A protein surface that mixes oily side chains with charged ones poses a double problem: a binder has to cover the nonpolar groups while leaving each charge either a partner or access to water. The site considered here, on a bacterial PTS EIIA type-4 domain-containing protein, was such a surface, with aromatic rings and a methionine among acidic residues and an arginine. All structures and binding effects described below were predicted by computation, and none was measured.

The target sequence was: MVGVIVVTHCRLGEELIAAAKLVVGEELKQFQSVSIDPREGSEEIRNKIIAAIRRVEGRGGILILTDMYGGTPSNISLSFLEEKRIEVITGVNLPMLLKLATYQDNMDLESLAAFITDYGQRNINLASEVLKKRVEKK

The starting binder was a nanobody, numbered sequentially along its chain and not by an antibody scheme: DVQLQASGGGSVQAGGSLRLSCVASQNILDFVAMGWYRQVPGSQRERVALIFEDGTSYAGSVEGRFTISRDNAKNSIYLQMNNLKPEDSAVYYCRAEDGRDYWGQGTQVTVSS

Computed backbone of the complex, before any changes:
């Protein structure tokens, strides 16, 4: 099973996991959140991520989801790629977590990371464009 | 006991096209993912393209040139390879996943300058 860690500024990741639990209707297996406080140094953040990896480390590897590209969470997470089987996706959204709850035990880490990246992007829609497509399909 | 049979490899000049096929021995809707990987001697296999029930993913080096597709009635996936480059030369492998890994035999693609 691939372990899932949501690393965000503030409690965003914690709240995303809570929302996903409500939609799924049950606990999420091997999910952890790491909340980043602006006052924390990079070593404190690194240690929190290490602790989360140990709590969710499964045989299938670790998938880290971060709130934004290029921030401290992403940079620190990438430092683990060579030591452990880890993939990192930025720009986490609720659809990603919902789909992970279904597929985290059915794909290897690389396939799962590719799938969730594609799925998360496809679930960002401009509503007016979606409505145009529905009319054209008629 | 899943069998995957890959075909369609061959030799082509740079800029040319090839179409790979992979036929599964069972209903491909039973897999959560299928795709194509390639390997050059002395290197690890690399992902080329994946297809899911509701999406696809491509390696950056092939995006815009290669297209993965499937035909559920024929239990097959395809890789359309356009604008082939010498660096696309490799053995191409079909893969399927259902929580377990299944690999086909390779098919050689050779692109000459």
């Amino acid at each position: 099973m691939v372990g899932v860690i949501v690393v965000t500024h503030c409690r965003l990741g914690e709240e995303l996991i809570a929302a996903a639990k409500l939609v799924v209707g049950e606990e999420l297996k091997q999910f952890q959140s790491v909340s980043i406080d602006p006052r924390e140094g990079s070593e404190e953040i690194r240690n929190k991520i290490i602790a989360a990896i140990r709590r969710v480390e499964g045989r299938g590897g670790i998938l880290i989801l971060t709130d934004m590209y290029g921030g401290t969470p992403s940079n620190i997470s990438l430092s683990f790629l060579e030591e452990k089987r880890i993939e990192v996706i930025t720009g986490v959204n609720l659809p990603m977590l919902l789909k992970l709850a279904t597929y985290q035990d059915n794909m290897d880490l690389e396939s799962l990371a590719a799938f969730i990246t594609d799925y998360g992007q496809r679930n960002i829609n401009l509503a007016s464009e979606v409505l145009k497509k529905r009319v054209e399909k008629k | 006991d899943v069998q995957l049979q890959a075909s369609g490899g061959g030799s082509v000049q740079a800029g040319g096209s090839l179409r790979l096929s992979c036929v599964a021995s069972q209903n491909i809707l039973d897999f959560v993912a299928m795709g194509w990987y390639r390997q050059v001697p002395g290197s690890q296999r690399e992902r080329v393209a994946l297809i899911f029930e509701d999406g696809t993913s491509y390696a950056g080096s092939v995006e815009g040139r290669f297209t993965i597709s499937r035909d559920n009635a024929k239990n097959s996936i395809y890789l359309q390879m356009n604008n082939l480059k010498p660096e696309d030369s490799a053995v191409y492998y079909c893969r399927a996943e259902d929580g377990r890994d299944y690999w086909g035999q390779g098919t050689q693609v050779t692109v000459s300058s």

In the starting model, binder V32 in CDR1 rested against target Y103, N106 and M107. In CDR2, L50 lay against target S111, and F52 covered target M107, A114 and F115. Framework R47 formed a salt bridge with target E110. CDR3 addressed a target loop and the adjoining helix: R95 paired with target D108, R95 and E97 hydrogen-bonded to target S111, and G99 made a backbone-to-backbone hydrogen bond with target N106. Each candidate was built on the best design so far, called the working design, and compared with it.

The first candidate combined T56Y in CDR2 with E97Q in CDR3, and it was a better predicted binder. E97 had hydrogen-bonded to the backbone of target D108, but had also placed a negative charge near that aspartate. Glutamine, similar in size but neutral, lost the backbone bond in this model and kept the bond to target S111. Position 56 only grazed target D118 and R122 before and after. Relief of charge repulsion was a plausible explanation, although neither replacement was tested alone. Both entered the working design.

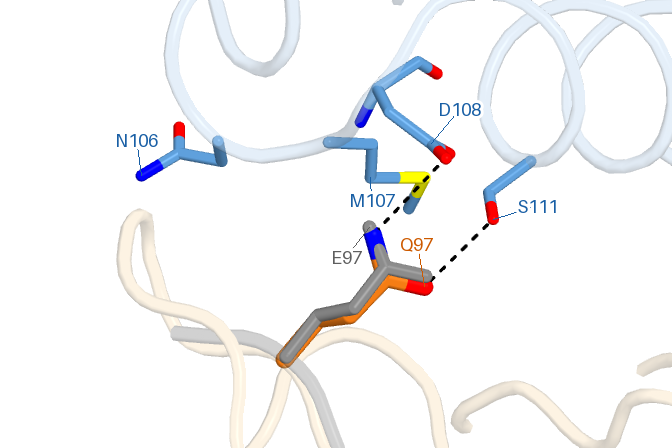
E97Q beside target N106, M107, D108 and S111, with the old side chain in gray, the new one in orange and target residues in blue. These views use one predicted model apiece and draw its polar contacts as dashes; the text goes by what most predictions agree on, which may be fewer bonds.

With F52Y and Y56D, both in CDR2, predicted affinity fell sharply. F52 had covered the nonpolar patch of target M107, A114 and F115, while Y56 had skimmed target D118 and R122. The candidate could not be placed reliably on the target, so its new contacts were unknown. A hydroxyl may have been costly to bury at the patch, or the aspartate may have been repelled by target D118. Neither replacement was kept.

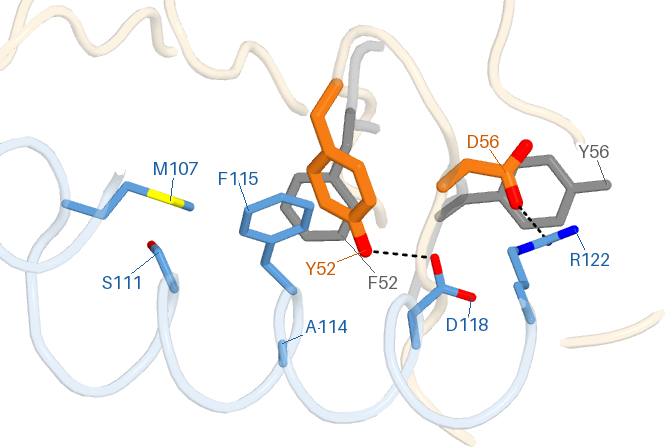
F52Y and Y56D with target M107, S111, A114, F115, D118 and R122.

The CDR1 replacements V32K and A33V made the modelled interaction stronger. K32 still lay against target Y103 and N106 but gave up the contact with target M107. V33 now packed against that methionine, which alanine had scarcely reached. The larger nonpolar side chain may have suited M107 well enough to offset the loss of the hydrogen bond between binder R95 and target S111, though the credit belonged to the pair. Both were carried forward.

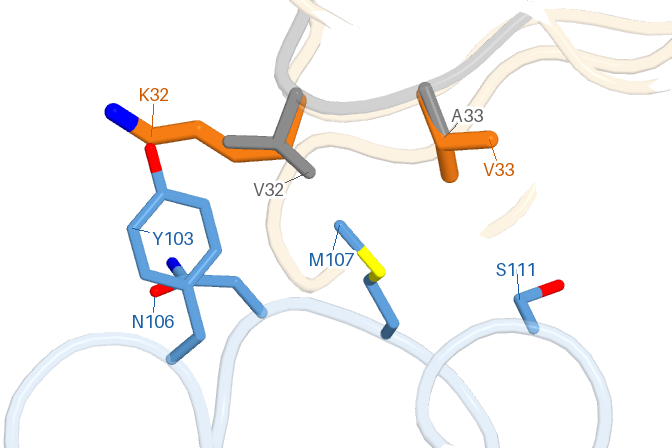
V32K and A33V with target Y103, N106, M107 and S111.

Pairing F52Y with D98Y in CDR3 gave a much poorer predicted binder. Binder D98 had made only glancing contact with target N106, and no dependable arrangement emerged to show where either tyrosine went. The recurrence of F52Y suggested that the patch around target F115 disfavored a polar ring tip, but the added bulk at position 98 could also have been responsible. The working design stayed as it was.

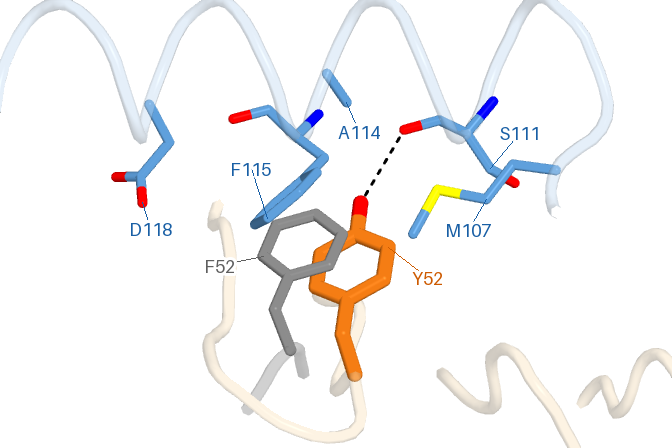
F52Y with target M107, S111, A114, F115 and D118.

K32L in CDR1, together with G55N in CDR2, was expected to reduce affinity greatly. K32 had rested on target Y103 and N106, and G55 had sat at the fringe of target D118 and R122. The new binding geometry was uncertain. Glycine permits backbone shapes that most residues resist, and branched leucine fills space differently from flexible lysine, so either change might have disturbed the fit. Both were dropped.

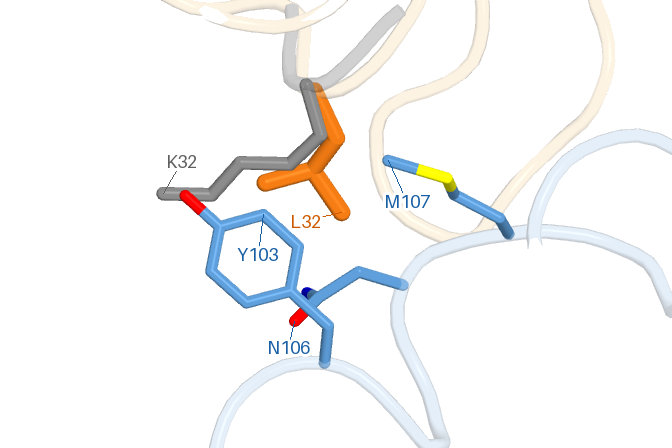
K32L, laid onto the earlier design's pose, with target Y103, N106 and M107.

Y56W in CDR2 and R100E in CDR3 left predicted affinity about the same. Tryptophan packed against target R122, which tyrosine had only brushed, while position 100 made no lasting target contact with either charge. Aromatic rings often associate favorably with arginine, but here an added contact came with no clear net gain. The candidate was not adopted.

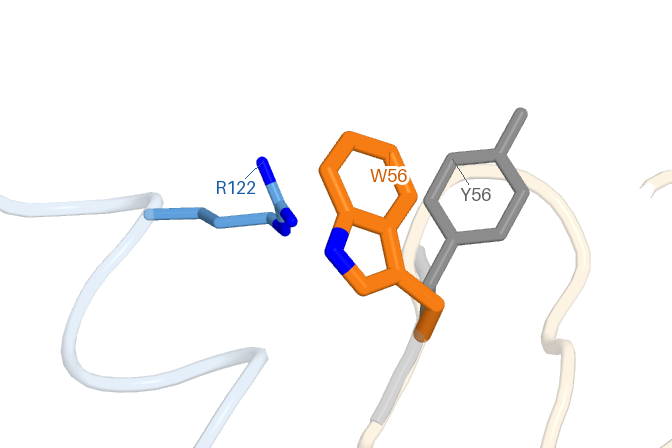
Y56W beside target R122.

When K32P in CDR1 was combined with R100E, predicted affinity rose. Proline kept the contacts that lysine had made with target Y103 and N106, E100 still had no steady partner on the target, and binder F52 gained contact with target D118. Proline restricts the backbone and may have held CDR1 in a suitable shape. R100E had just appeared in a neutral candidate, which pointed toward the proline without isolating it. Both replacements joined the working design.

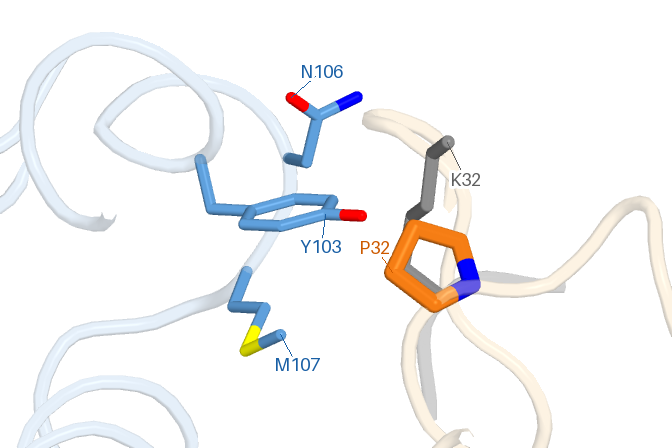
K32P with target Y103, N106 and M107.

The modelled interaction got weaker with Y56E in CDR2 and R95K in CDR3. In the working design, Y56 now lay against target R122, and glutamate exchanged that packing for a salt bridge. K95 preserved the salt bridge to target D108. Elsewhere, binder V33 gained contact with target S111, but F52 lost target D118 and binder D101 came close to the like-charged target D108. An exposed salt bridge competes with water and may have been too little compensation for these shifts. Y56 and R95 were retained.

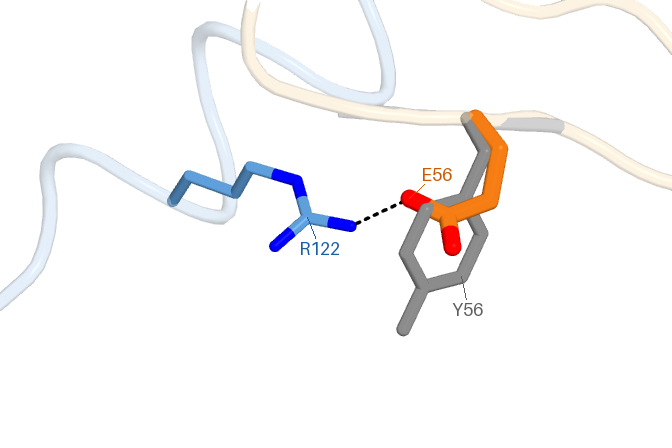
Y56E beside target R122.

A candidate carrying Q97T and D98E in CDR3 was a far poorer predicted binder. By this stage, Q97 hydrogen-bonded to both target S111 and the backbone of target D108, while D98 lightly touched target N106. No trustworthy model of the new complex was obtained. Threonine may have been too short to make glutamine's bonds, though the longer acid next door could also have mattered. The pair was discarded.

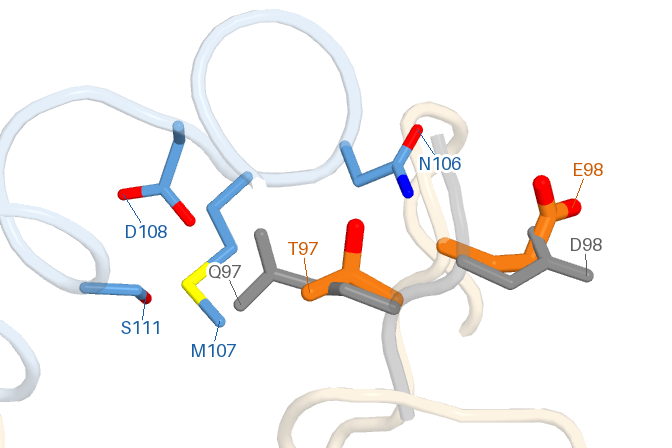
Q97T and D98E with target N106, M107, D108 and S111.

L50T in CDR2 and D98Y in CDR3 lowered predicted affinity steeply. Leucine had packed against target S111, and aspartate had been at the edge of target N106, but the positions of their successors could not be established. Smaller, more polar threonine might have left a gap over the helix. Because D98Y had already accompanied a large loss, the cause remained ambiguous, and neither change was kept.

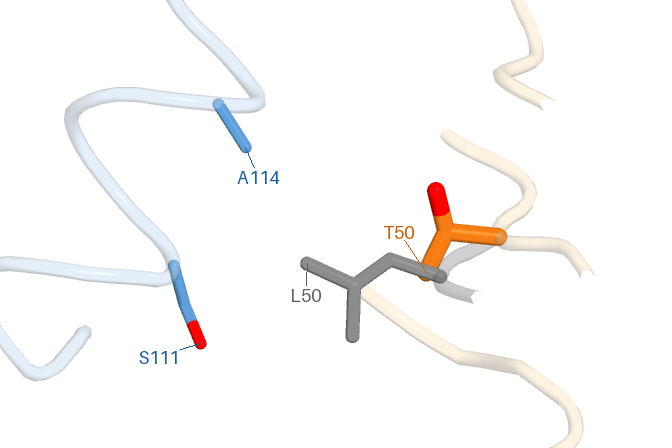
L50T with target S111 and A114.

Introducing G55D in CDR2 and D98S in CDR3 made the modelled interaction much weaker. Both original residues had been marginal contacts, G55 with target D118 and R122 and D98 with target N106, and the candidate settled into no clear binding mode. Such light contacts did not explain the loss, although altered loop shape or repulsion from target D118 might have. The working design was unchanged.

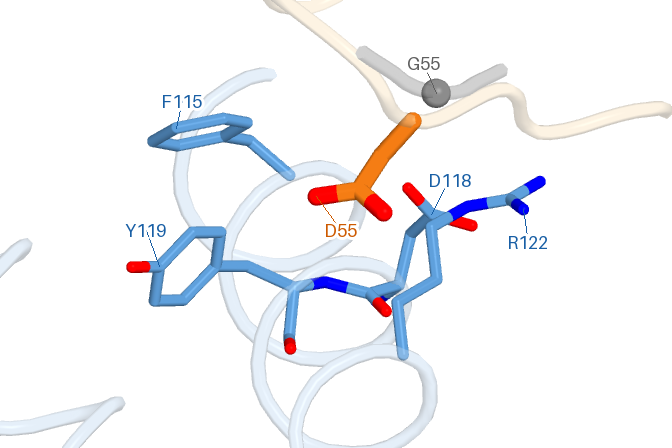
G55D, laid onto the earlier design's pose, with target F115, D118, Y119 and R122.

The CDR2 pair F52D and S57D was expected to reduce affinity severely. F52 had covered target A114, F115 and D118, with S57 just reaching target A114. The new contacts could not be assigned, but exchanging a ring for a small carboxylate presumably removed nonpolar packing and brought negative charge toward an already acidic helix. This candidate was set aside.

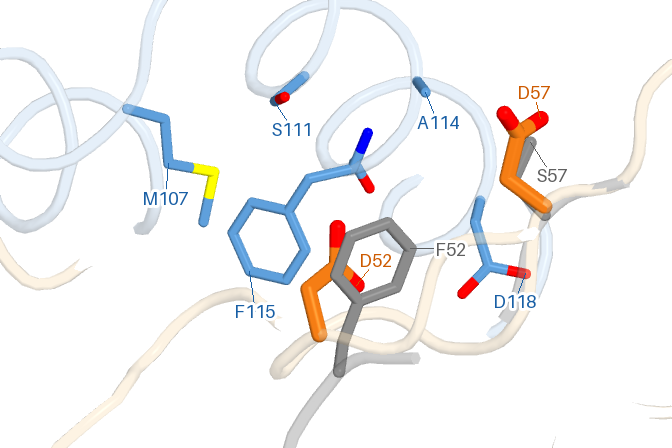
F52D and S57D, laid onto the earlier design's pose, with target M107, S111, A114, F115 and D118.

After L50R in CDR2 and G99K in CDR3, predicted affinity dropped a long way. L50 had sat against target S111, and the G99 backbone had bonded to that of target N106. The candidate had no reliable placement. Positive charges might seem attractive for an acidic site, but these long side chains may have crowded places where the chains approached closely. Neither was carried forward.

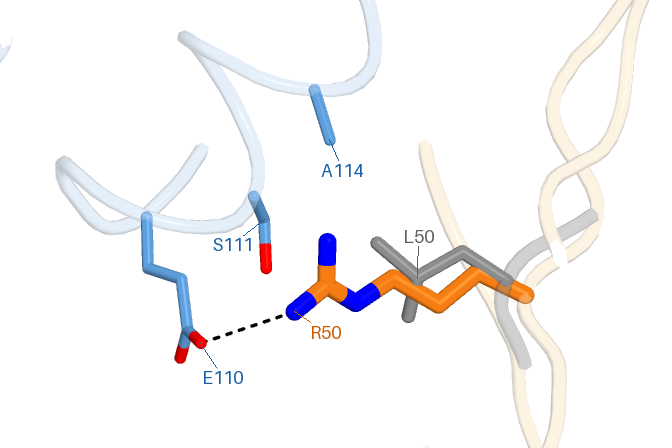
L50R with target E110, S111 and A114.

P32V in CDR1 and F52L in CDR2 produced a much poorer predicted binder. Valine regained target M107 alongside Y103 and N106. L52 kept target F115 but traded A114 and D118 for Y103 and M107. Binder D54 gained a salt bridge to target K99 and a hydrogen bond to target Y103. Meanwhile, binder R47 lost its salt bridge to target E110 and lay against A114, and binder G99 lost its backbone bond to target N106. The nanobody appeared to have shifted, making new contacts that did not repay the old ones. P32 and F52 stayed.

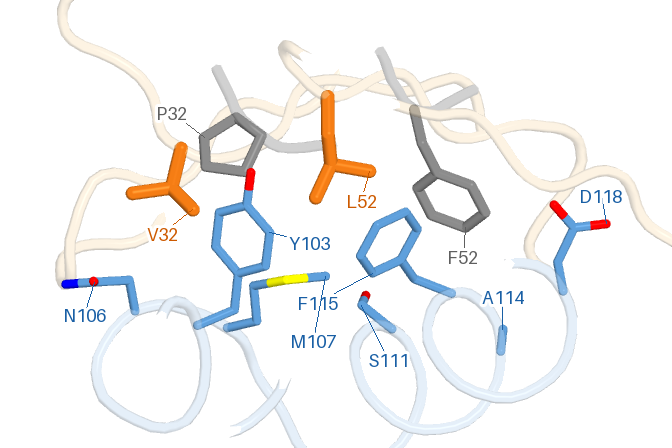
F52L and P32V with target Y103, N106, M107, S111, A114, F115 and D118.

With S57G in CDR2 and D98E in CDR3, the modelled interaction weakened greatly. Glycine lost serine's faint contact with target A114, while glutamate grazed target N106 as aspartate had. Binder Y56 gained a backbone hydrogen bond with target D118, and F52 lost its packing there. These modest changes did not readily account for so large an effect, leaving loop conformation as a possible cause. The replacements were not retained.

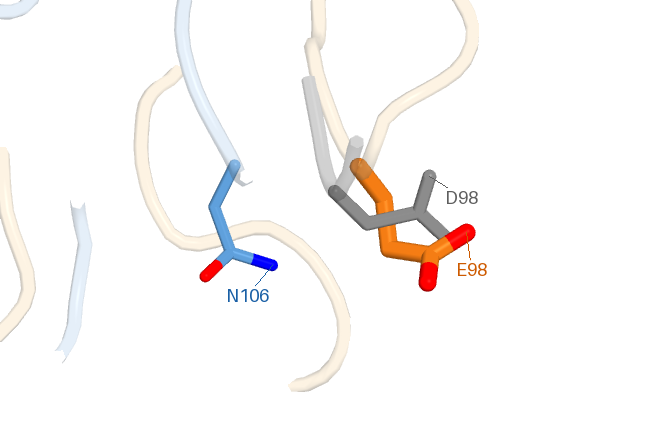
D98E beside target N106.

G55L in CDR2 and D98N in CDR3 brought a large fall in predicted affinity. The original residues had only skirted the target, G55 near D118 and R122 and D98 near N106, and the new complex was too uncertain to interpret. Leucine may have strained or crowded the CDR2 turn, or the binder may have depended on the charge of D98, which asparagine removed. The working design stood.

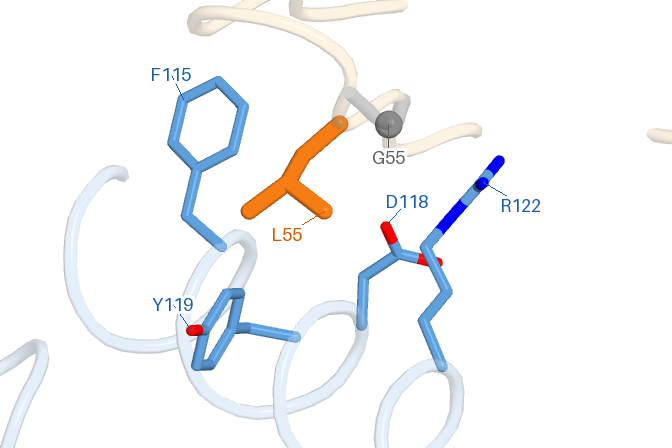
G55L with target F115, D118, Y119 and R122.

The candidate with F52I and S57A in CDR2 was a far poorer predicted binder. F52 had spanned target A114, F115 and D118, and S57 had lightly met target A114. No convincing bound structure was found for the replacements. Isoleucine preserved nonpolar character but not the flat ring, suggesting that shape mattered too, although the lost serine hydroxyl could have contributed. Both were rejected.

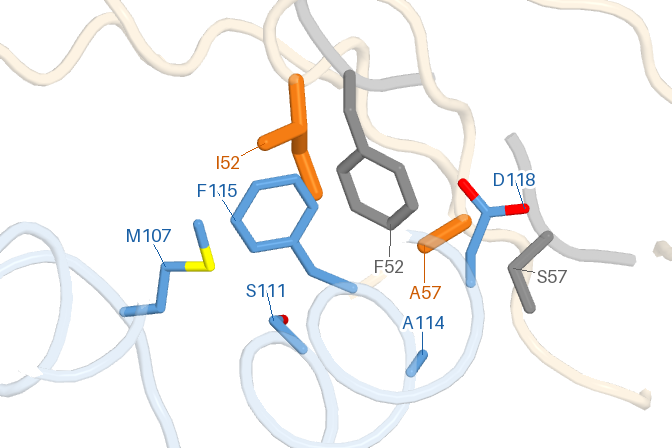
F52I and S57A with target M107, S111, A114, F115 and D118.

The best design overall carried V32P, A33V, T56Y, E97Q and R100E relative to the start. It was a far better predicted binder than the starting nanobody, with an interface modelled at moderate confidence.

Its sequence was: DVQLQASGGGSVQAGGSLRLSCVASQNILDFPVMGWYRQVPGSQRERVALIFEDGYSYAGSVEGRFTISRDNAKNSIYLQMNNLKPEDSAVYYCRAQDGEDYWGQGTQVTVSS

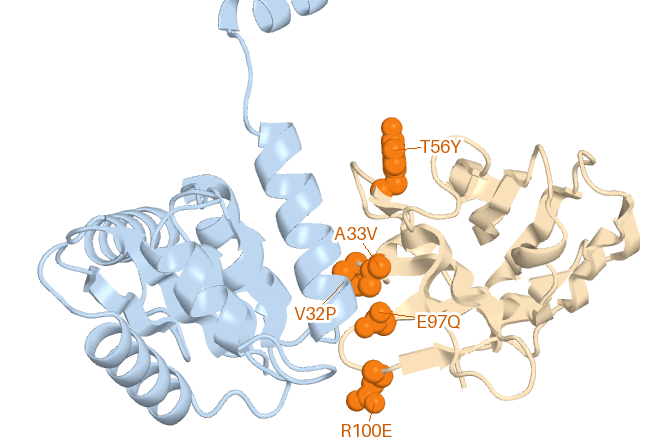
The whole final complex, with the target in pale blue, the binder in pale orange and side chains that differ from the start as orange spheres.

For this target, the predictions favored close nonpolar packing bordered by well-matched polar groups. In CDR1, that meant proline at 32 against target Y103 and N106, and valine at 33 against target M107. In CDR2, it meant leucine at 50 over target S111, phenylalanine at 52 across target A114, F115 and D118, and an aromatic residue at 56 beside target R122. The favored polar contacts came from arginines at 47 and 95, paired with target E110 and D108, neutral glutamine at 97 bonding to target S111 and the D108 backbone, and glycine at 99 meeting the backbone of target N106.

The predictions disfavored every candidate that replaced binder L50, F52, G55, S57, D98 or G99, even though G55, S57 and D98 hardly touched the target. Since replacements always came in pairs, these preferences were inferences about individual positions. Taken together, they argued for preserving the phenylalanine ring and the small loop residues, keeping negative charge away from target D108, and not giving up established packing merely to add a salt bridge.